# Minibinder substitutions against a PemK/MazF family toxin

The target is a type II toxin-antitoxin system PemK/MazF family toxin from Bacteroidota.

Target sequence: MYKQGDIVVVKFPFTDGSEFKKRPALVISNDLVNKTGDLLIVQITSKKHEDKLSVTINDNDCLLNLPLRSYIRVHKIFTVNQNLILSKITVLNSKPFGIISKKITELLEVMPVK

Starting binder: SAKEKLKEPMNNVEFYVAMAQDQDIPDAKDVIKKAEKEFEKVKKMVKNGELTKKTAKKEIKILKKLLKELKEKRKNQ

Every structure and binding effect described here is predicted by computation, not measured.

## Helix 1 and the target loop around P67

Does E8R, in the binder's helix 1, carry a binding penalty?

Prediction: None; it brings a bonus over the starting design. Glutamate has no lasting contact with the target, whereas arginine hydrogen-bonds to the backbone of target N65. Its longer reach and ability to donate hydrogen bonds probably explain the gain. This variant becomes the current lead.

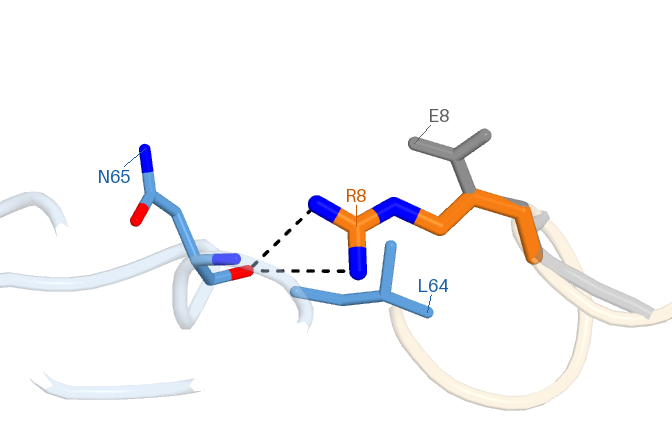
E8R beside target L64 and N65, with the old side chain gray, the new one orange and target residues blue. Here and below, any dashes link polar atoms that lie close in one sampled model; some don't hold up in repeat predictions, and the text doesn't count them.

Is binding tighter or looser after N12F and M19Y?

Prediction: Much looser. In the current lead, binder N12 rests against target P67, and binder M19 nestles among target P24, I44, T45, S46 and L68. The variant cannot be placed reliably. Rigid rings may crowd these sites, but their separate effects are unresolved.

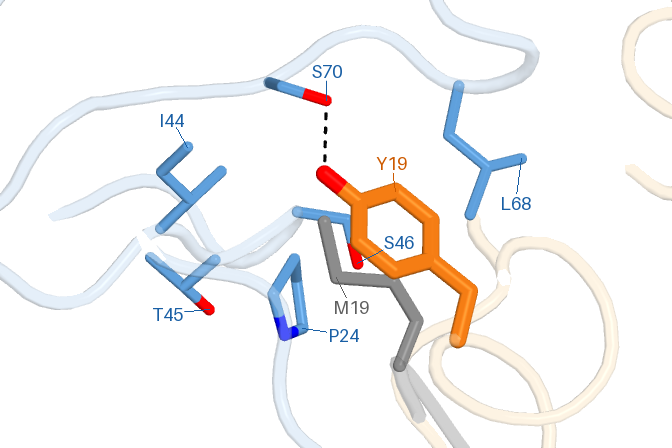
M19Y among target P24, I44, T45, S46 and L68.

Should N12Y go into affinity maturation?

Prediction: No; it seems to undermine binding severely. This substitution alone leaves no dependable binding arrangement, suggesting that the space asparagine occupies beside target P67 cannot take a large ring.

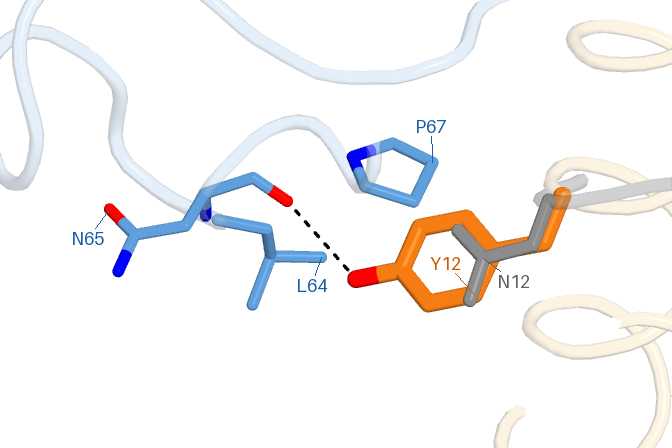
N12Y near target L64, N65 and P67.

## Along target K22 and R23 and the neighboring surface

Judge the variant with R8N and Q21M: does binding drop?

Prediction: Yes, it drops. The shorter N8 loses the hydrogen bond to target N65's backbone. Further along helix 1, M21 still touches target K22 but gives up glutamine's bond to that backbone and its contact with target K21. Either substitution could be responsible.

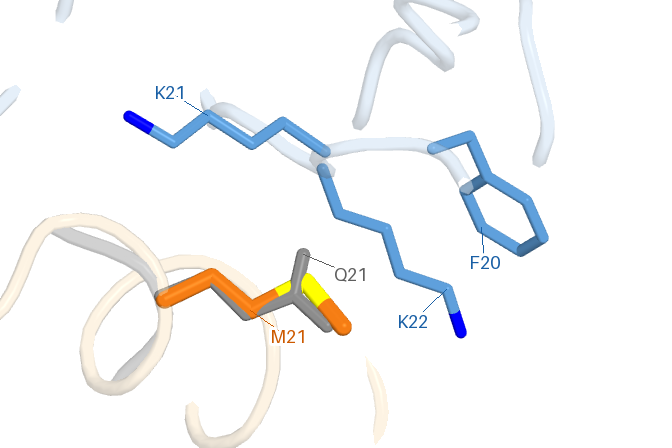
Q21M beside target F20, K21 and K22.

Is there a binding penalty from D22N with K34T?

Prediction: Yes, a penalty. Binder D22 forms a salt bridge with target R23 and a hydrogen bond with target T45, while K34 on helix 2 only grazes target P67 and L68. Neutralizing the aspartate is a plausible cause, but the variant's placement is uncertain and K34T may contribute.

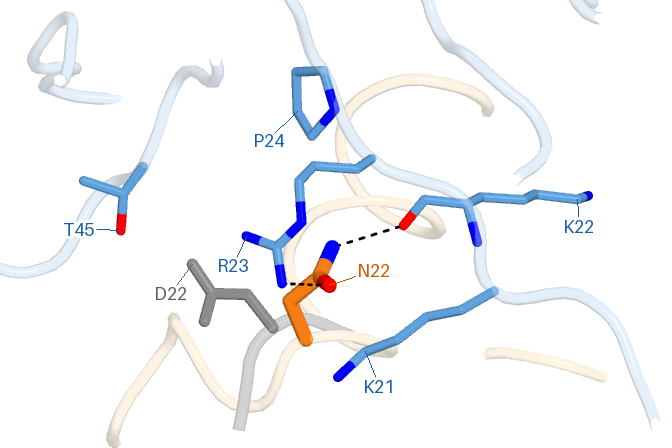
D22N near target K22, R23 and T45.

Do N11L and I25L make binding tighter or looser?

Prediction: Neither, really. Binder position 11 still lies against target I89, and loop position 25 still just brushes target S46, so the leucines appear to add little. Binder E14 trades its salt bridge with target K22 for a hydrogen bond to target S87. Neither substitution is kept.

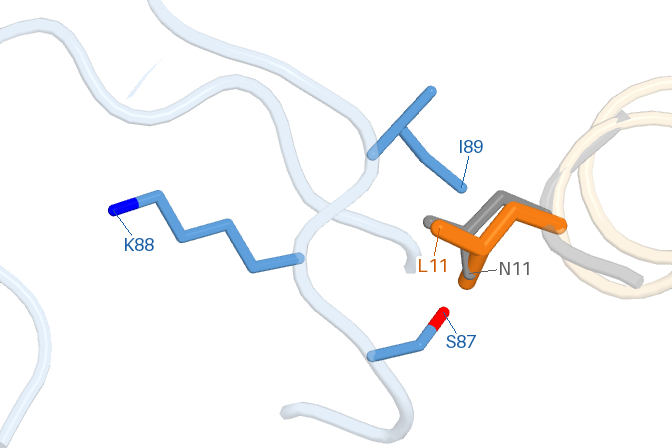
N11L beside target S87, K88 and I89.

Do Y16F and D24L belong in affinity maturation?

Prediction: No; they seem to weaken binding greatly. Binder Y16 lies on target P67 and L68, and D24, in the loop after helix 1, pairs with the charge of target K47. Removing the hydroxyl and the carboxylate leaves no trustworthy model of the complex, so which loss matters is unclear.

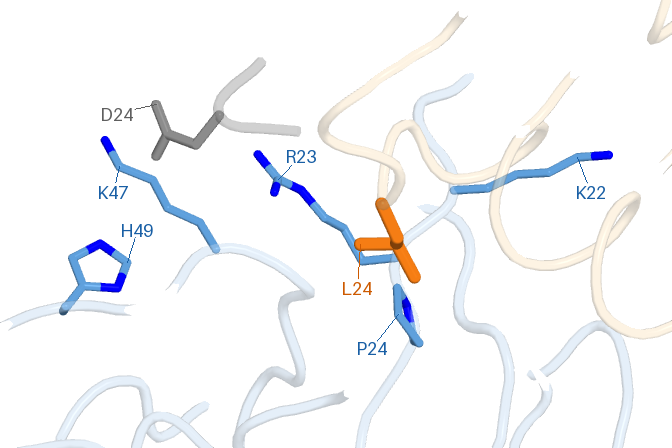
D24L overlaid on the earlier design's pose, near target R23, K47 and H49.

## The middle of helix 1

Does binding drop in the variant with N12H and V17A?

Prediction: Yes, sharply. Binder V17 only skims target K22, whereas N12 sits against target P67. The variant has no reliable bound position. Given N12Y, another ring at position 12 is the likelier cause.

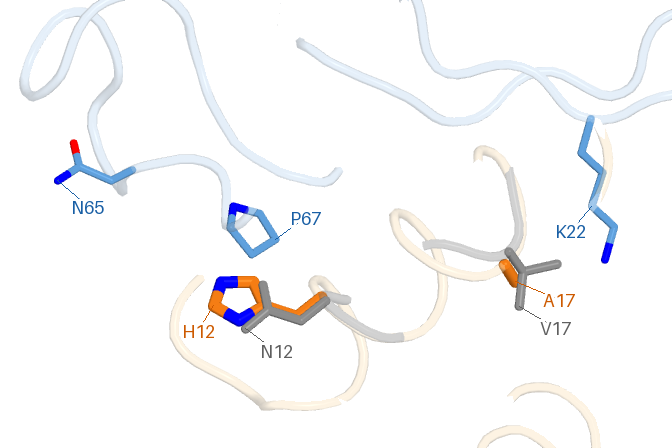
N12H and V17A with target K22, N65 and P67.

Any binding penalty from A2L with Q21M?

Prediction: Yes, there is one. Binder position 2 has no stable target contact with either residue. Methionine at 21 again loses contact with target K21 and the bond to target K22's backbone, which points to the value of glutamine's amide.

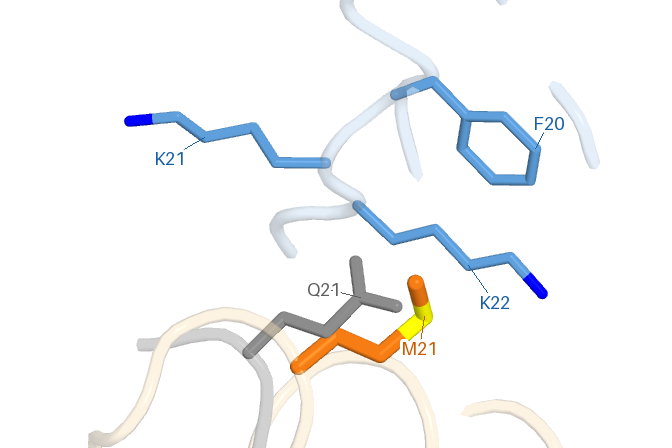
Q21M alongside target F20, K21 and K22.

Tighter or looser binding after F15Y?

Prediction: About the same. The ring keeps its contacts with target P24, L66, P67, L68 and I89, and the new hydroxyl hydrogen-bonds to target S70. That bond may only repay the cost of taking the hydroxyl out of water. The current lead keeps F15.

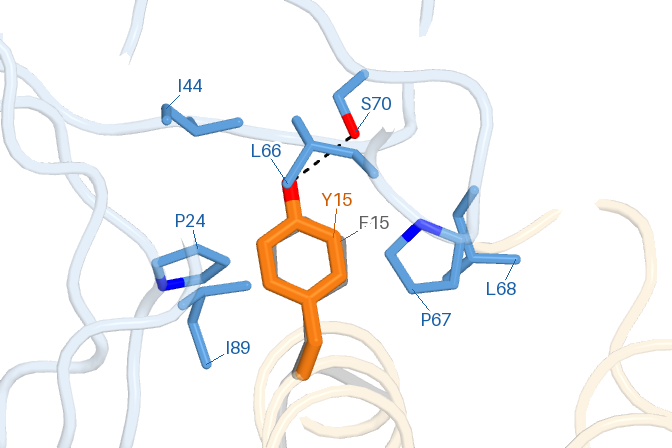
F15Y among target P24, L66, P67, L68, S70 and I89.

Should affinity maturation include N12T?

Prediction: No; it seems to weaken binding. Threonine still touches target P67, but binder A18 loses contact with target P24. Branching close to the backbone may alter how the helix sits, so rings are not the only concern at position 12.

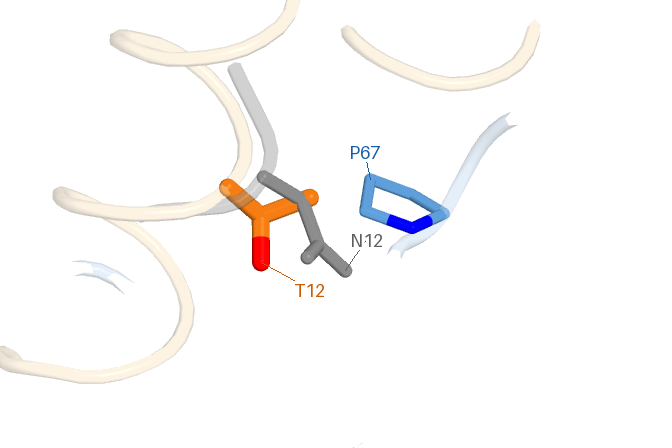
N12T beside target P67.

Judge E14D with Y16W: does binding fall?

Prediction: Yes, steeply. Binder E14 touches target V9 and forms a salt bridge with target K22, while Y16 covers target P67 and L68. Aspartate may be too short or tryptophan too bulky, but the modelled complex is too uncertain to tell.

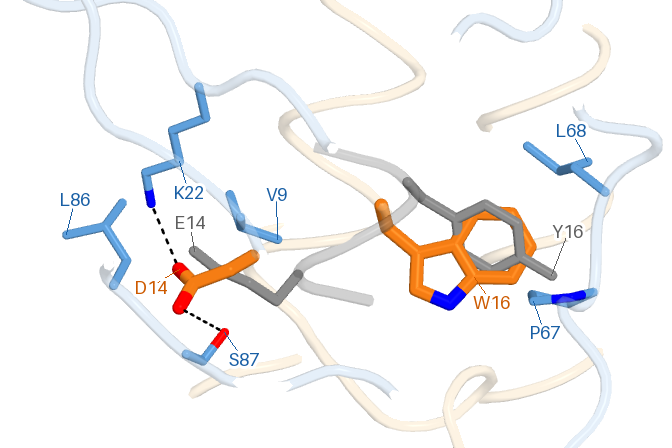
E14D and Y16W with target V9, K22, P67 and L68.

## Across the target's strands and flanking loops

Do E14M and D22Q impose a binding penalty?

Prediction: None; they bring a large bonus. Binder M14 gives up the salt bridge but lies against target V9, K22 and S87. Binder Q22 trades the salt bridge to target R23 and the bond to target T45 for hydrogen bonds to target Q43 and the I44 backbone. Binder N11 and Q23 also gain bonds to target S87 and T45, respectively, although a few packing contacts elsewhere disappear.

Methionine's nonpolar surface and glutamine's extra reach over aspartate or asparagine may both suit these strands; neither is tested alone. Both enter the current lead.

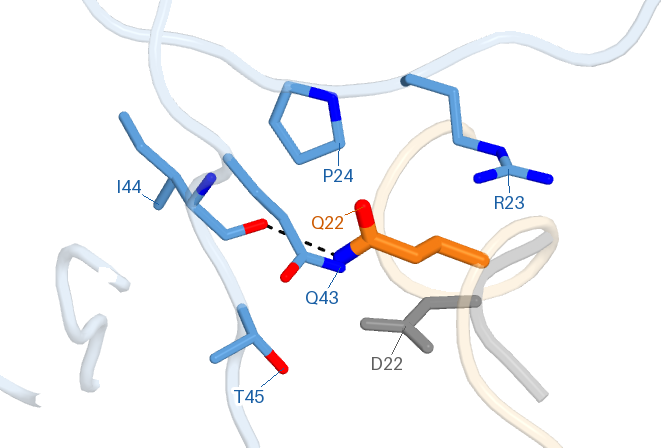
D22Q with target R23, Q43, I44 and T45.

Is binding tighter or looser with Y16L and R74I?

Prediction: Tighter. Binder L16 maintains contact with target P67 and L68. On helix 3, I74 still touches target L68 but loses arginine's bond to target S46's backbone, which binder Q23 now engages. Binder D24 gains a salt bridge with target K21, F15 exchanges target L68 for I44, and R8 loses its bond to target N65.

Compact aliphatic side chains may fit this nonpolar loop better, though the credit cannot be divided. This variant becomes the current lead.

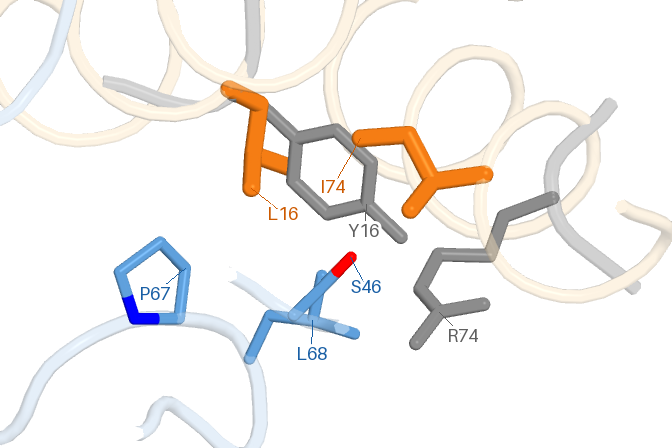
Y16L and R74I near target S46, P67 and L68.

Should F15V and D24E go into affinity maturation?

Prediction: No; they seem to damage binding badly. Valine retains target P67 and I89 but no longer reaches target P24, I44 or L66. Binder E24 switches its salt bridge from target K21 to R23 and bonds to target T45 and S46. These polar gains apparently cannot make up for an underfilled hydrophobic pocket.

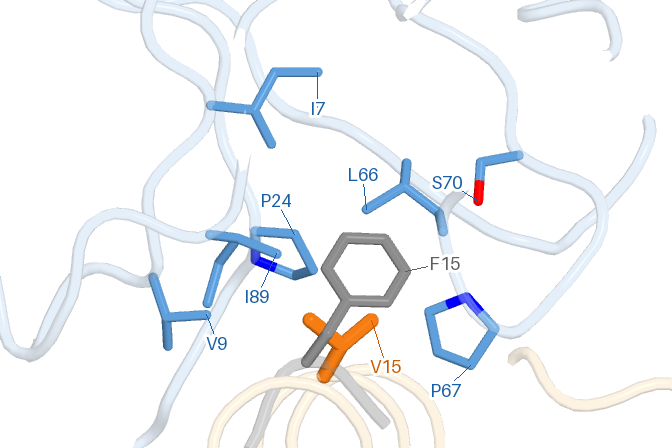
F15V among target P24, L66, P67 and I89.

Consider P9A with F15Y: does binding drop?

Prediction: No, it holds steady. Binder position 9 makes no persistent target contact either way. Tyrosine again bonds to target S70, this time losing contact with target I44. Although alanine generally suits helices better than proline, the pair offers no clear gain and is not carried forward.

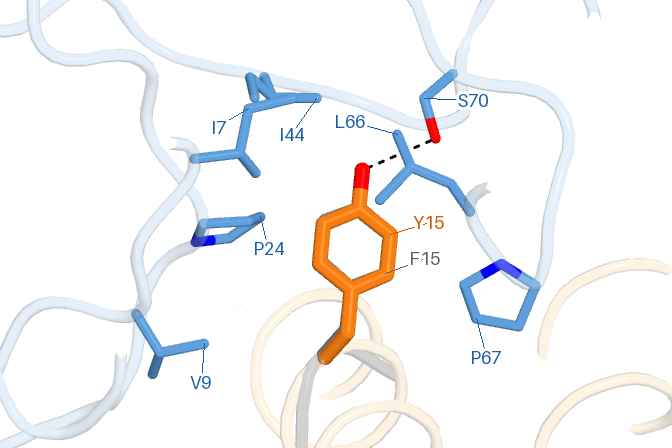
F15Y with target P24, I44, L66, P67 and S70.

Any binding penalty from N12S and A18M?

Prediction: Yes, a heavy one. Serine still touches target P67, and methionine adds target P24 to alanine's contacts with target V9, K22 and R23. However, the binder shifts: its R8 leaves target L64, and its N11 leaves target S87 and I89. Methionine may wedge the helix out of place, though serine could share the blame.

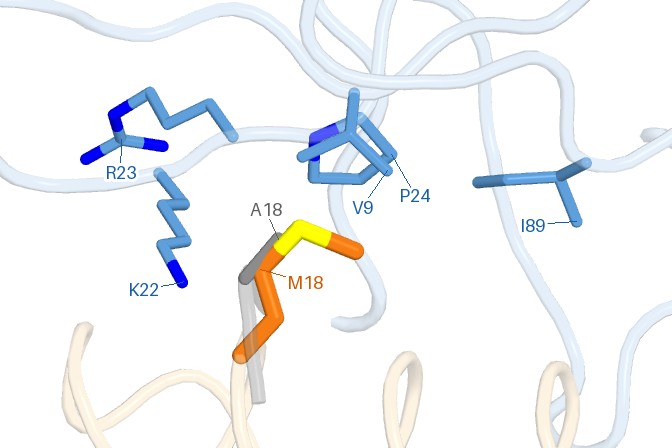
A18M against target V9, K22, R23 and P24.

## The whole interface

The best design overall carries E8R, E14M, Y16L, D22Q and R74I, and is predicted to bind far better than the start.

Final binder: SAKEKLKRPMNNVMFLVAMAQQQDIPDAKDVIKKAEKEFEKVKKMVKNGELTKKTAKKEIKILKKLLKELKEKIKNQ

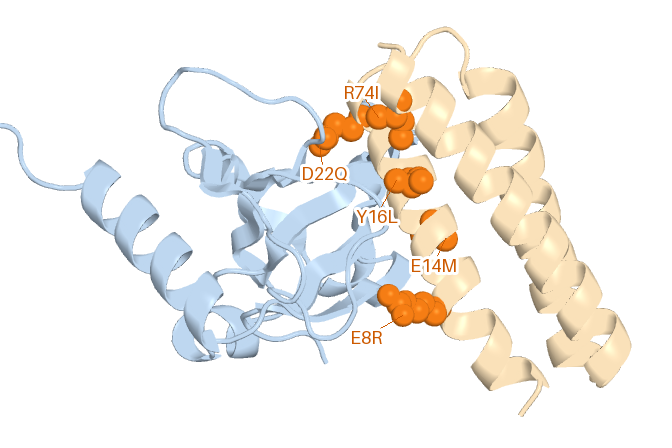
The final complex, with the target pale blue, the binder pale orange and side chains that differ from the start as orange spheres.

The predictions favor a nonpolar face on helix 1: an aromatic ring at 15 among target P24, L66 and I89, methionine at 14 against target V9, and methionine at 19 beside target I44. They also favor aliphatic residues at 16 and 74, tested together, against target L68.

Around that face, they favor polar side chains that reach their partners: glutamines at 21, 22 and 23 for the backbones of target K22, I44 and S46, and an acid at 24 near the target's basic residues. Arginine is favored at 8, where it ends up against target L64.

The predictions argue for keeping N12 and a small residue at 18, and against methionine at 21 or valine at 15. Every variant that replaces N12 fares worse, while the other cautions rest on paired substitutions. An extra hydrogen bond alone, as with F15Y, need not improve predicted binding.